Nanobody design against a Parasphingorhabdus response regulator

The target was a response regulator from Parasphingorhabdus sp., possibly a single domain of the full protein. The site was a mostly helical surface, with exposed leucines among charged and polar side chains.

Target sequence: MARILIADDDALIGEVVSHILKERGHEVVVADDGAEALEMILLDRPDIIILDNLMPGLKGIEVFTRLQNRTTTATIPVIMLTAQTGRNHMVEAYDAGVTDYMTKPFEPACLADRISDIVDRKCRKLQSSEEPV

Starting nanobody (VHH): EVQLVESGGGVVQPGGSLRLSCAASGSIKNIDILAWYRQAPGKQRELVALIVLGGVRGSADSVKGRFTISRVNAKDTVYLQMNSLRPEDTALYYCYMEEWPGGRSIEYWGQGTLVTVSS

A model of the two together, with the target as the first chain:
Amino acid sequence: MARILIADDDALIGEVVSHILKERGHEVVVADDGAEALEMILLDRPDIIILDNLMPGLKGIEVFTRLQNRTTTATIPVIMLTAQTGRNHMVEAYDAGVTDYMTKPFEPACLADRISDIVDRKCRKLQSSEEPV
Amino acid sequence: EVQLVESGGGVVQPGGSLRLSCAASGSIKNIDILAWYRQAPGKQRELVALIVLGGVRGSADSVKGRFTISRVNAKDTVYLQMNSLRPEDTALYYCYMEEWPGGRSIEYWGQGTLVTVSS
């Protein structure tokens, strides 16, 4: 169970991703642009952020950079969504501190699985032991 | 050196209203965030309301529908309209402005104005 913010100006992406994450038991809020996303994050800190790079106003990378400059938000896991392809772009995003990077189009179930992995890693860090895999 | 100066605090009865104002002593060129924070006795400072670039505004759930942030576009002046005040709104209220010149944030804090809501 995590509180997830999705920032994407494509309403269909917001609806589809929100639907599957809610089915997985997560609480979801949706922002339609970068300024709205920043406003929502600062007012009520989410556990995980899904952030489209191309949005009106503040772009996703600009939102990410602002979050990184604040100790209260710098540690929130961020998954960046983008239409840009190429292994070099993914490496650069990871080096900048983005938790994960996915290209569009993507399978909503795959994104939901990555969210579950992030949540599971957080739970393991809070516990003293875990089952062998 | 830019200073933020708050005014408009005071004592008010529950259900009453106050309007806080904040002015900068100089010019801040690239304001990205305008906000009000508050700190009640024995509590941590919390964000109450903000305006983000492009005029997107919001308020914390605890004051939603009661407090409204606004600005005067021609000046670096920001207001907080507080309606339907409750005893739990008693706090020192701080004005906050942030600019983002060249990818780095610069924060400005006021000294605070006291709001007391007492029956």

Residues are numbered sequentially along each chain, without an antibody numbering scheme. All complexes were computer models, and every binding outcome was a prediction drawn from them rather than a measurement.

At the start, the binder's framework L47 and CDR2 residues L50, V52, L53 and V56 covered the target's A35, L38, E39, L42, L43 and L58. Binder W100 lay against target T65, R66 and N69, while binder D32 and E98 formed salt bridges with target R66 and R70, respectively. Each candidate was made from the best design so far, called the parent, and replaced it only if predicted binding improved.

1. The change of W to E at position 100, in CDR3, gave a large predicted loss. Tryptophan had spread its ring against target T65, R66 and N69, whereas the glutamate variant could not be placed reliably. A possible charge pair with R66 apparently did not make up for the broad aromatic surface.

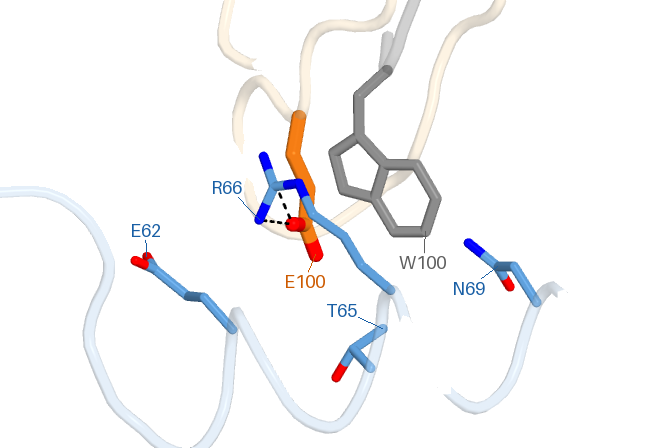
W to E at position 100 near target E62, T65, R66 and N69, with the old side chain gray, the new one orange and target residues blue. The close-ups each come from a single predicted structure, whose polar contacts are dashed; the description keeps to bonds found in a majority of the models.

2. With D to T at position 32, in CDR1, predicted binding was much weaker. The aspartate had paired with target R66, and no dependable binding arrangement emerged with threonine. Neutral threonine cannot form that salt bridge, though its branched shape may also have disturbed the loop.

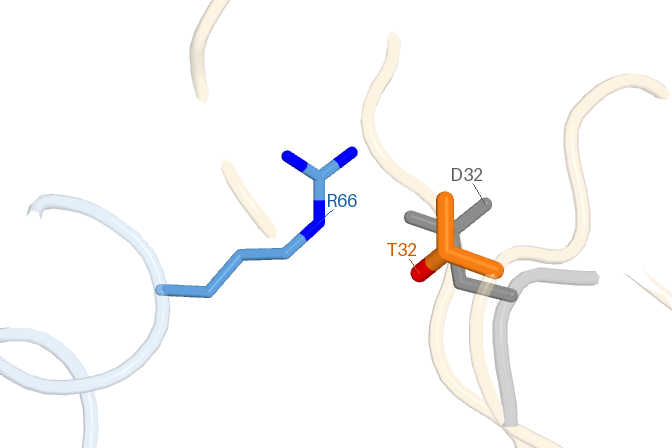
D to T at position 32, beside target R66.

3. Changing W to L at position 100 was strongly disfavored by the calculation. The ring's contacts with target T65, R66 and N69 gave way to an uncertain complex. Since leucine fared poorly as well as glutamate, the position seemed to need tryptophan's size or flatness beyond simple hydrophobicity.

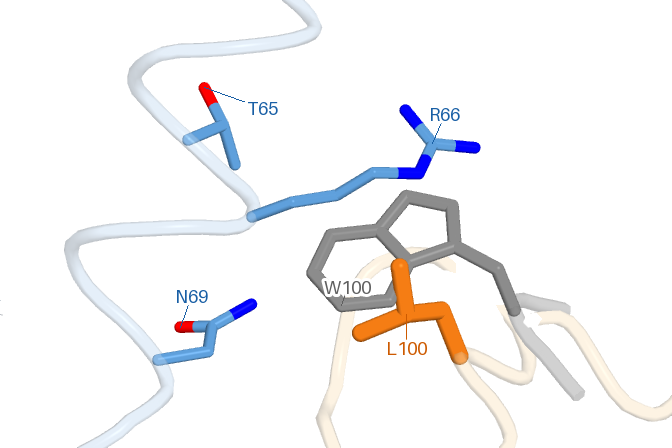
W to L at position 100, with target T65, R66 and N69.

4. I to M at position 33, in CDR1, left predicted binding about the same. Isoleucine had only grazed target L38, L42 and R70, while methionine rested against L42. Binder W100 gained target L38 and L58 but left T65, binder L50 lost target L42, and the D32 salt bridge opened. These shifts may have canceled out, and the parent stayed.

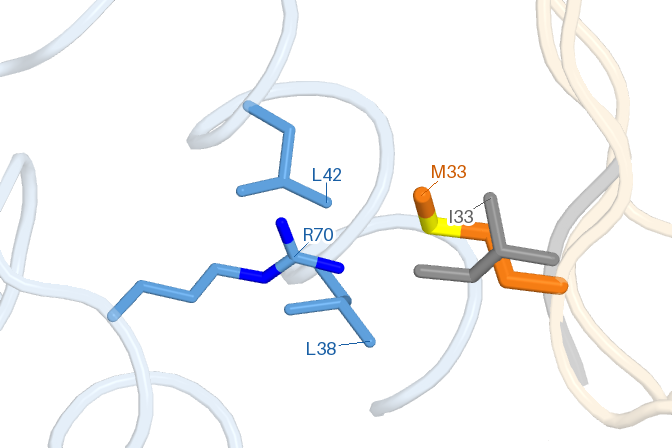
I to M at position 33, with target L38, L42 and R70.

5. The candidate with L to Y at position 50, in CDR2, was predicted to bind far more weakly. Leucine had fitted against target E39, L42 and L43, and the tyrosine variant found no convincing placement. Its larger, rigid ring probably crowded this patch.

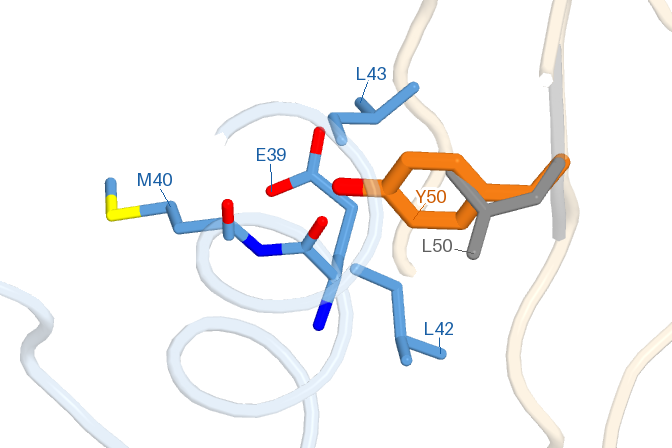
L to Y at position 50, overlaid on the parent's pose, with target E39, M40, L42 and L43.

6. G to Y at position 102, in CDR3, brought a predicted gain and was carried forward. Neither residue touched the target consistently. Binder W100, however, picked up target L38 and L58 while leaving T65, and the salt bridge from binder D32 disappeared. Candidate 4 had shown similar shifts without benefit, so the contacts did not explain the gain. Replacing flexible glycine may have steadied the loop.

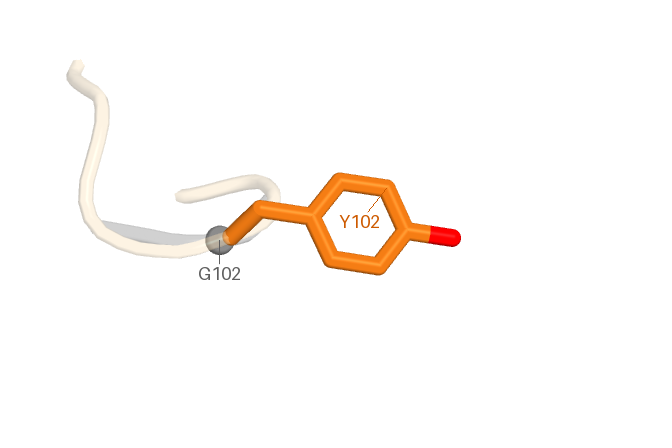
G to Y at position 102, with no target residue near enough to draw.

7. Together, L to I at position 53 and R to K at position 57, both in CDR2, were expected to hurt. Position 53 still met target L58, and position 57 still only brushed target E39. Binder W100 traded target L38 and L58 for T65 and N69, and the D32 salt bridge returned. Losing the leucine contacts may have mattered, but neither change could be blamed individually.

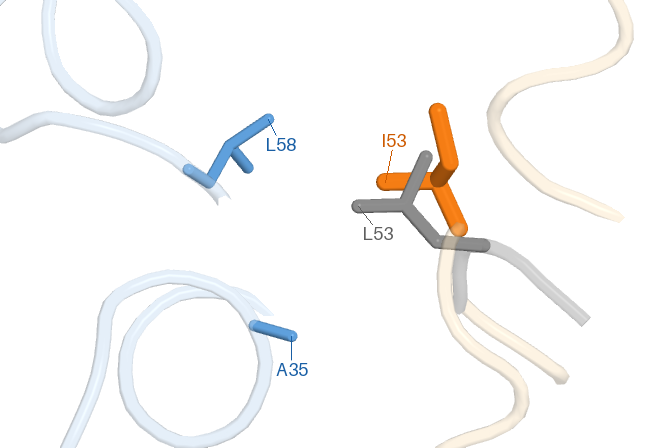
L to I at position 53, with target A35 and L58.

8. Predicted binding was stronger with V to I at position 52, in CDR2, and G to R at position 103, in CDR3. Valine had touched target A35 and E39, whereas the longer isoleucine met L38 and E39. Glycine had skimmed target R66 and N69, and arginine now made a backbone hydrogen bond to N69. Binder R104 and S105 also gained hydrogen bonds to target R66. Both the nonpolar fit and this polar network could have contributed, and the pair entered the parent.

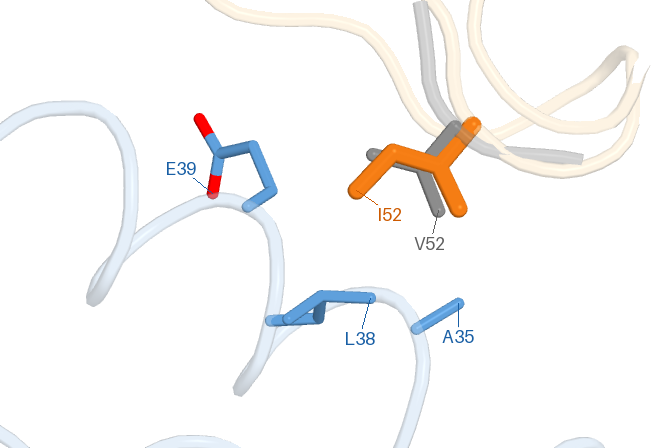
V to I at position 52, with target A35, L38 and E39.

9. Combining L to Y at position 50 with R to G at position 103 produced a large predicted loss. In the parent, L50 had contacted target E39 and L43, and R103 had bonded to target N69. The variant's placement was unreliable. Because tyrosine alone had been so damaging in candidate 5, this revealed little about position 103.

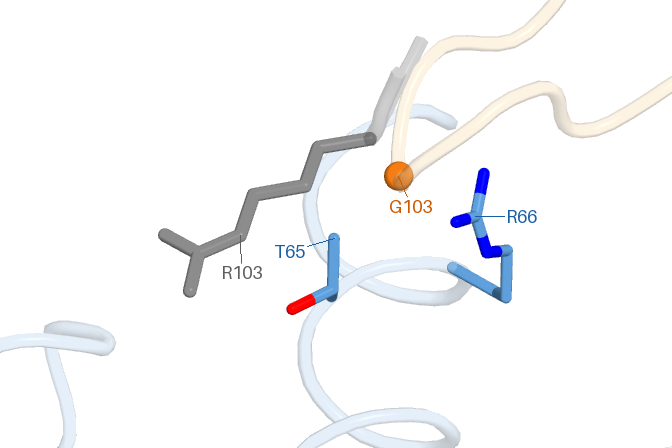
R to G at position 103, overlaid on the parent's pose, with target T65 and R66.

10. The calculation strongly disfavored S to L at position 59, in CDR2, paired with R to K at position 104, in CDR3. Serine had lightly touched target L43, and arginine had made a backbone hydrogen bond to target R66. No trustworthy complex resulted. Lysine preserved the charge, so added bulk at 59 was a plausible cause, but the changes were not tested separately.

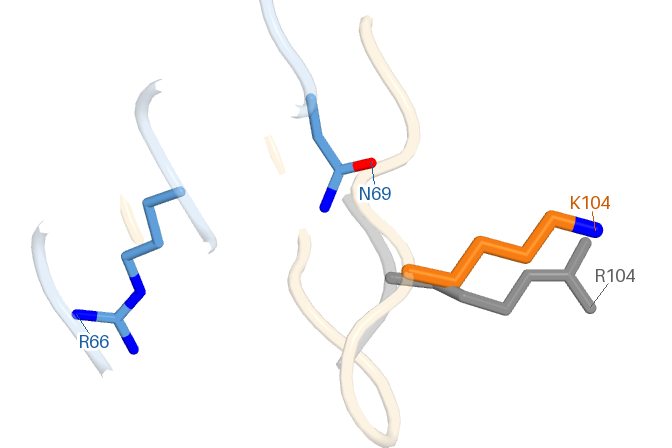
R to K at position 104, with target R66 and N69.

11. E to W at position 98, in CDR3, was expected to hurt badly. Glutamate had formed a salt bridge with target R70, and with tryptophan the model settled on no clear arrangement. The loss of the negative charge, the bulk of the ring, or both could have been responsible.

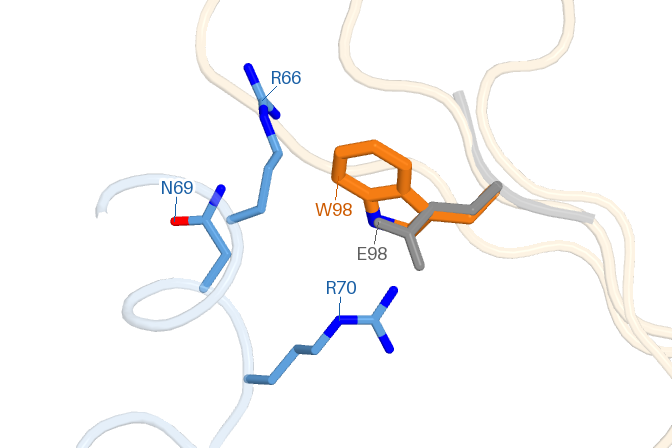
E to W at position 98, overlaid on the parent's pose, with target R66, N69 and R70.

12. With I to L at position 52 and L to W at position 53, predicted binding was far weaker. Isoleucine had lain against target L38 and E39, and leucine against target L58, but the variant could not be positioned with confidence. Altered branching and a much larger ring may have spoiled the fit of CDR2, in unknown shares.

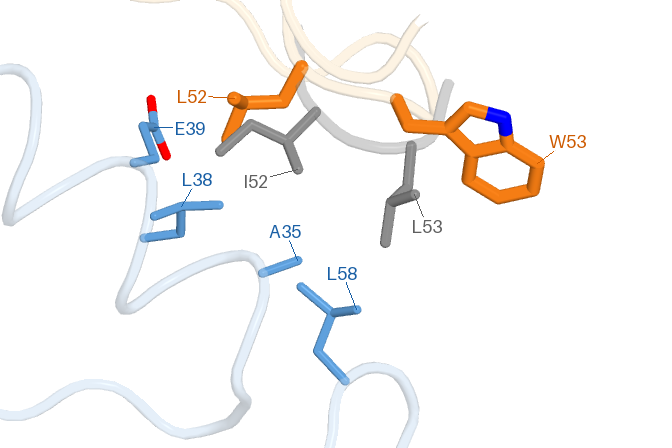
I to L at position 52 and L to W at position 53, with target A35, L38, E39 and L58.

13. A large predicted loss followed I to Q at position 33. Isoleucine had made only marginal contact with target L42 and R70, yet glutamine left the binder's placement uncertain. Methionine had been tolerated in an earlier parent, suggesting a need for a nonpolar side chain here, perhaps to support the binder's own structure.

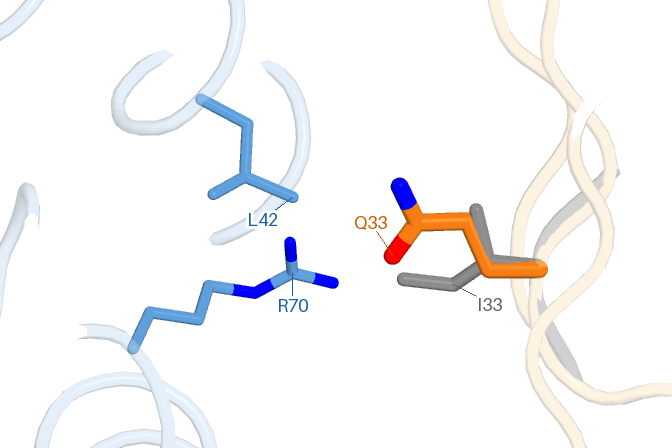
I to Q at position 33, overlaid on the parent's pose, with target L42 and R70.

14. The candidate with P to I at position 101 and R to E at position 104, both in CDR3, was predicted to bind more tightly and became the parent. Position 101 had no regular target contact before or after. Position 104 kept its backbone hydrogen bond to target R66, and binder Y102 added another. Glutamate may have suited the nearby positive charge, or removing proline may have let the loop adjust; the two effects were not separated.

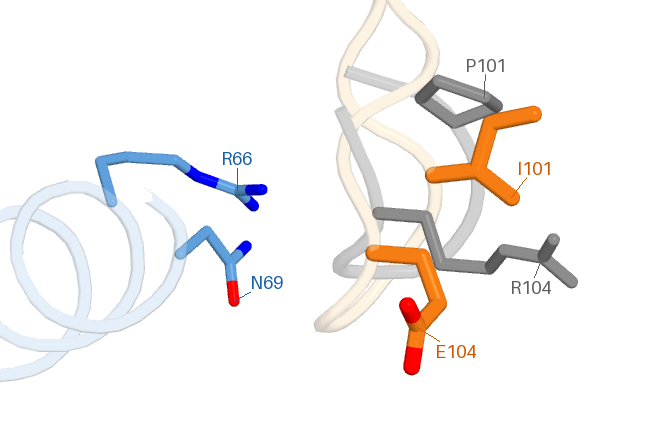
P to I at position 101 and R to E at position 104, with target R66 and N69.

15. N to S at position 30 and L to M at position 34, both in CDR1, gave much weaker predicted binding. Neither position had lasting target contacts in either design. Nevertheless, binder R103 lost its hydrogen bond to target N69, and binder E104 and S105 lost theirs to target R66. One or both changes may have unsettled CDR3 indirectly.

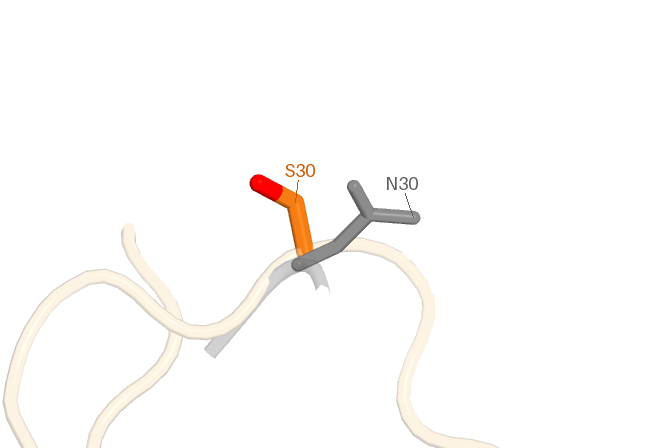
N to S at position 30, with no target residue within drawing range.

16. L to T at position 50 was heavily disfavored by the calculation. Leucine had nestled against target E39 and L42, while threonine yielded no reliable complex. With both a larger and a smaller hydroxyl-bearing residue faring poorly, this spot appeared to prefer a medium-sized nonpolar side chain.

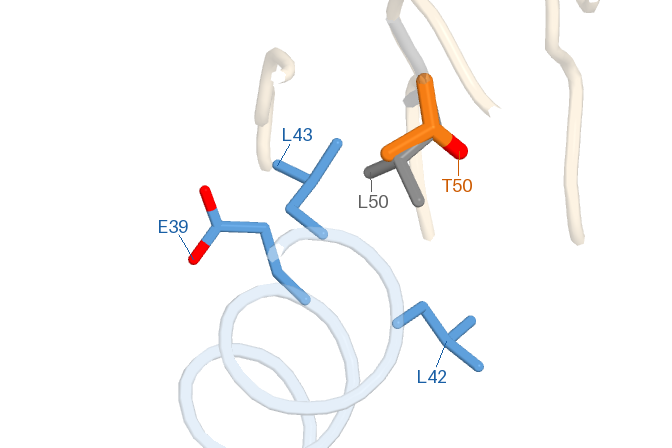
L to T at position 50, overlaid on the parent's pose, with target E39, L42 and L43.

The best design overall was candidate 14, carrying I52, I101, Y102, R103 and E104. It was predicted to bind far more tightly than the start, although its modeled interface was only moderately confident.

Final sequence: EVQLVESGGGVVQPGGSLRLSCAASGSIKNIDILAWYRQAPGKQRELVALIILGGVRGSADSVKGRFTISRVNAKDTVYLQMNSLRPEDTALYYCYMEEWIYRESIEYWGQGTLVTVSS

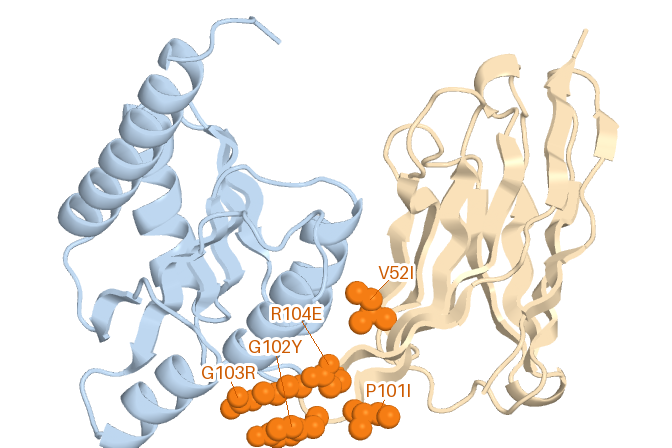
The final complex, with the target pale blue, the binder pale orange and side chains that differ from the start as orange spheres.

The predictions favored aliphatic side chains at binder positions 47, 50, 52, 53 and 56, covering the target's leucine-rich patch and E39. They also favored tryptophan at binder position 100, against target L38, L58 and R66, and glutamate at 98, paired with target R70. Binder residues 102 to 105 supplied hydrogen bonds to target R66 and N69, mostly involving backbone, with R103 also reaching target D95. Binder D61 remained near the like-charged target D44, and no change there was tested.

The calculation disfavored tyrosine or threonine at 50, glutamate or leucine at 100, tryptophan at 98 and glutamine at 33. It also argued against threonine at 32, even though the aspartate's salt bridge proved dispensable, and against the paired changes at 30 and 34. The favored binder combined a snug nonpolar CDR2 with an aromatic anchor and hydrogen bonds from CDR3, while leaving CDR1 intact.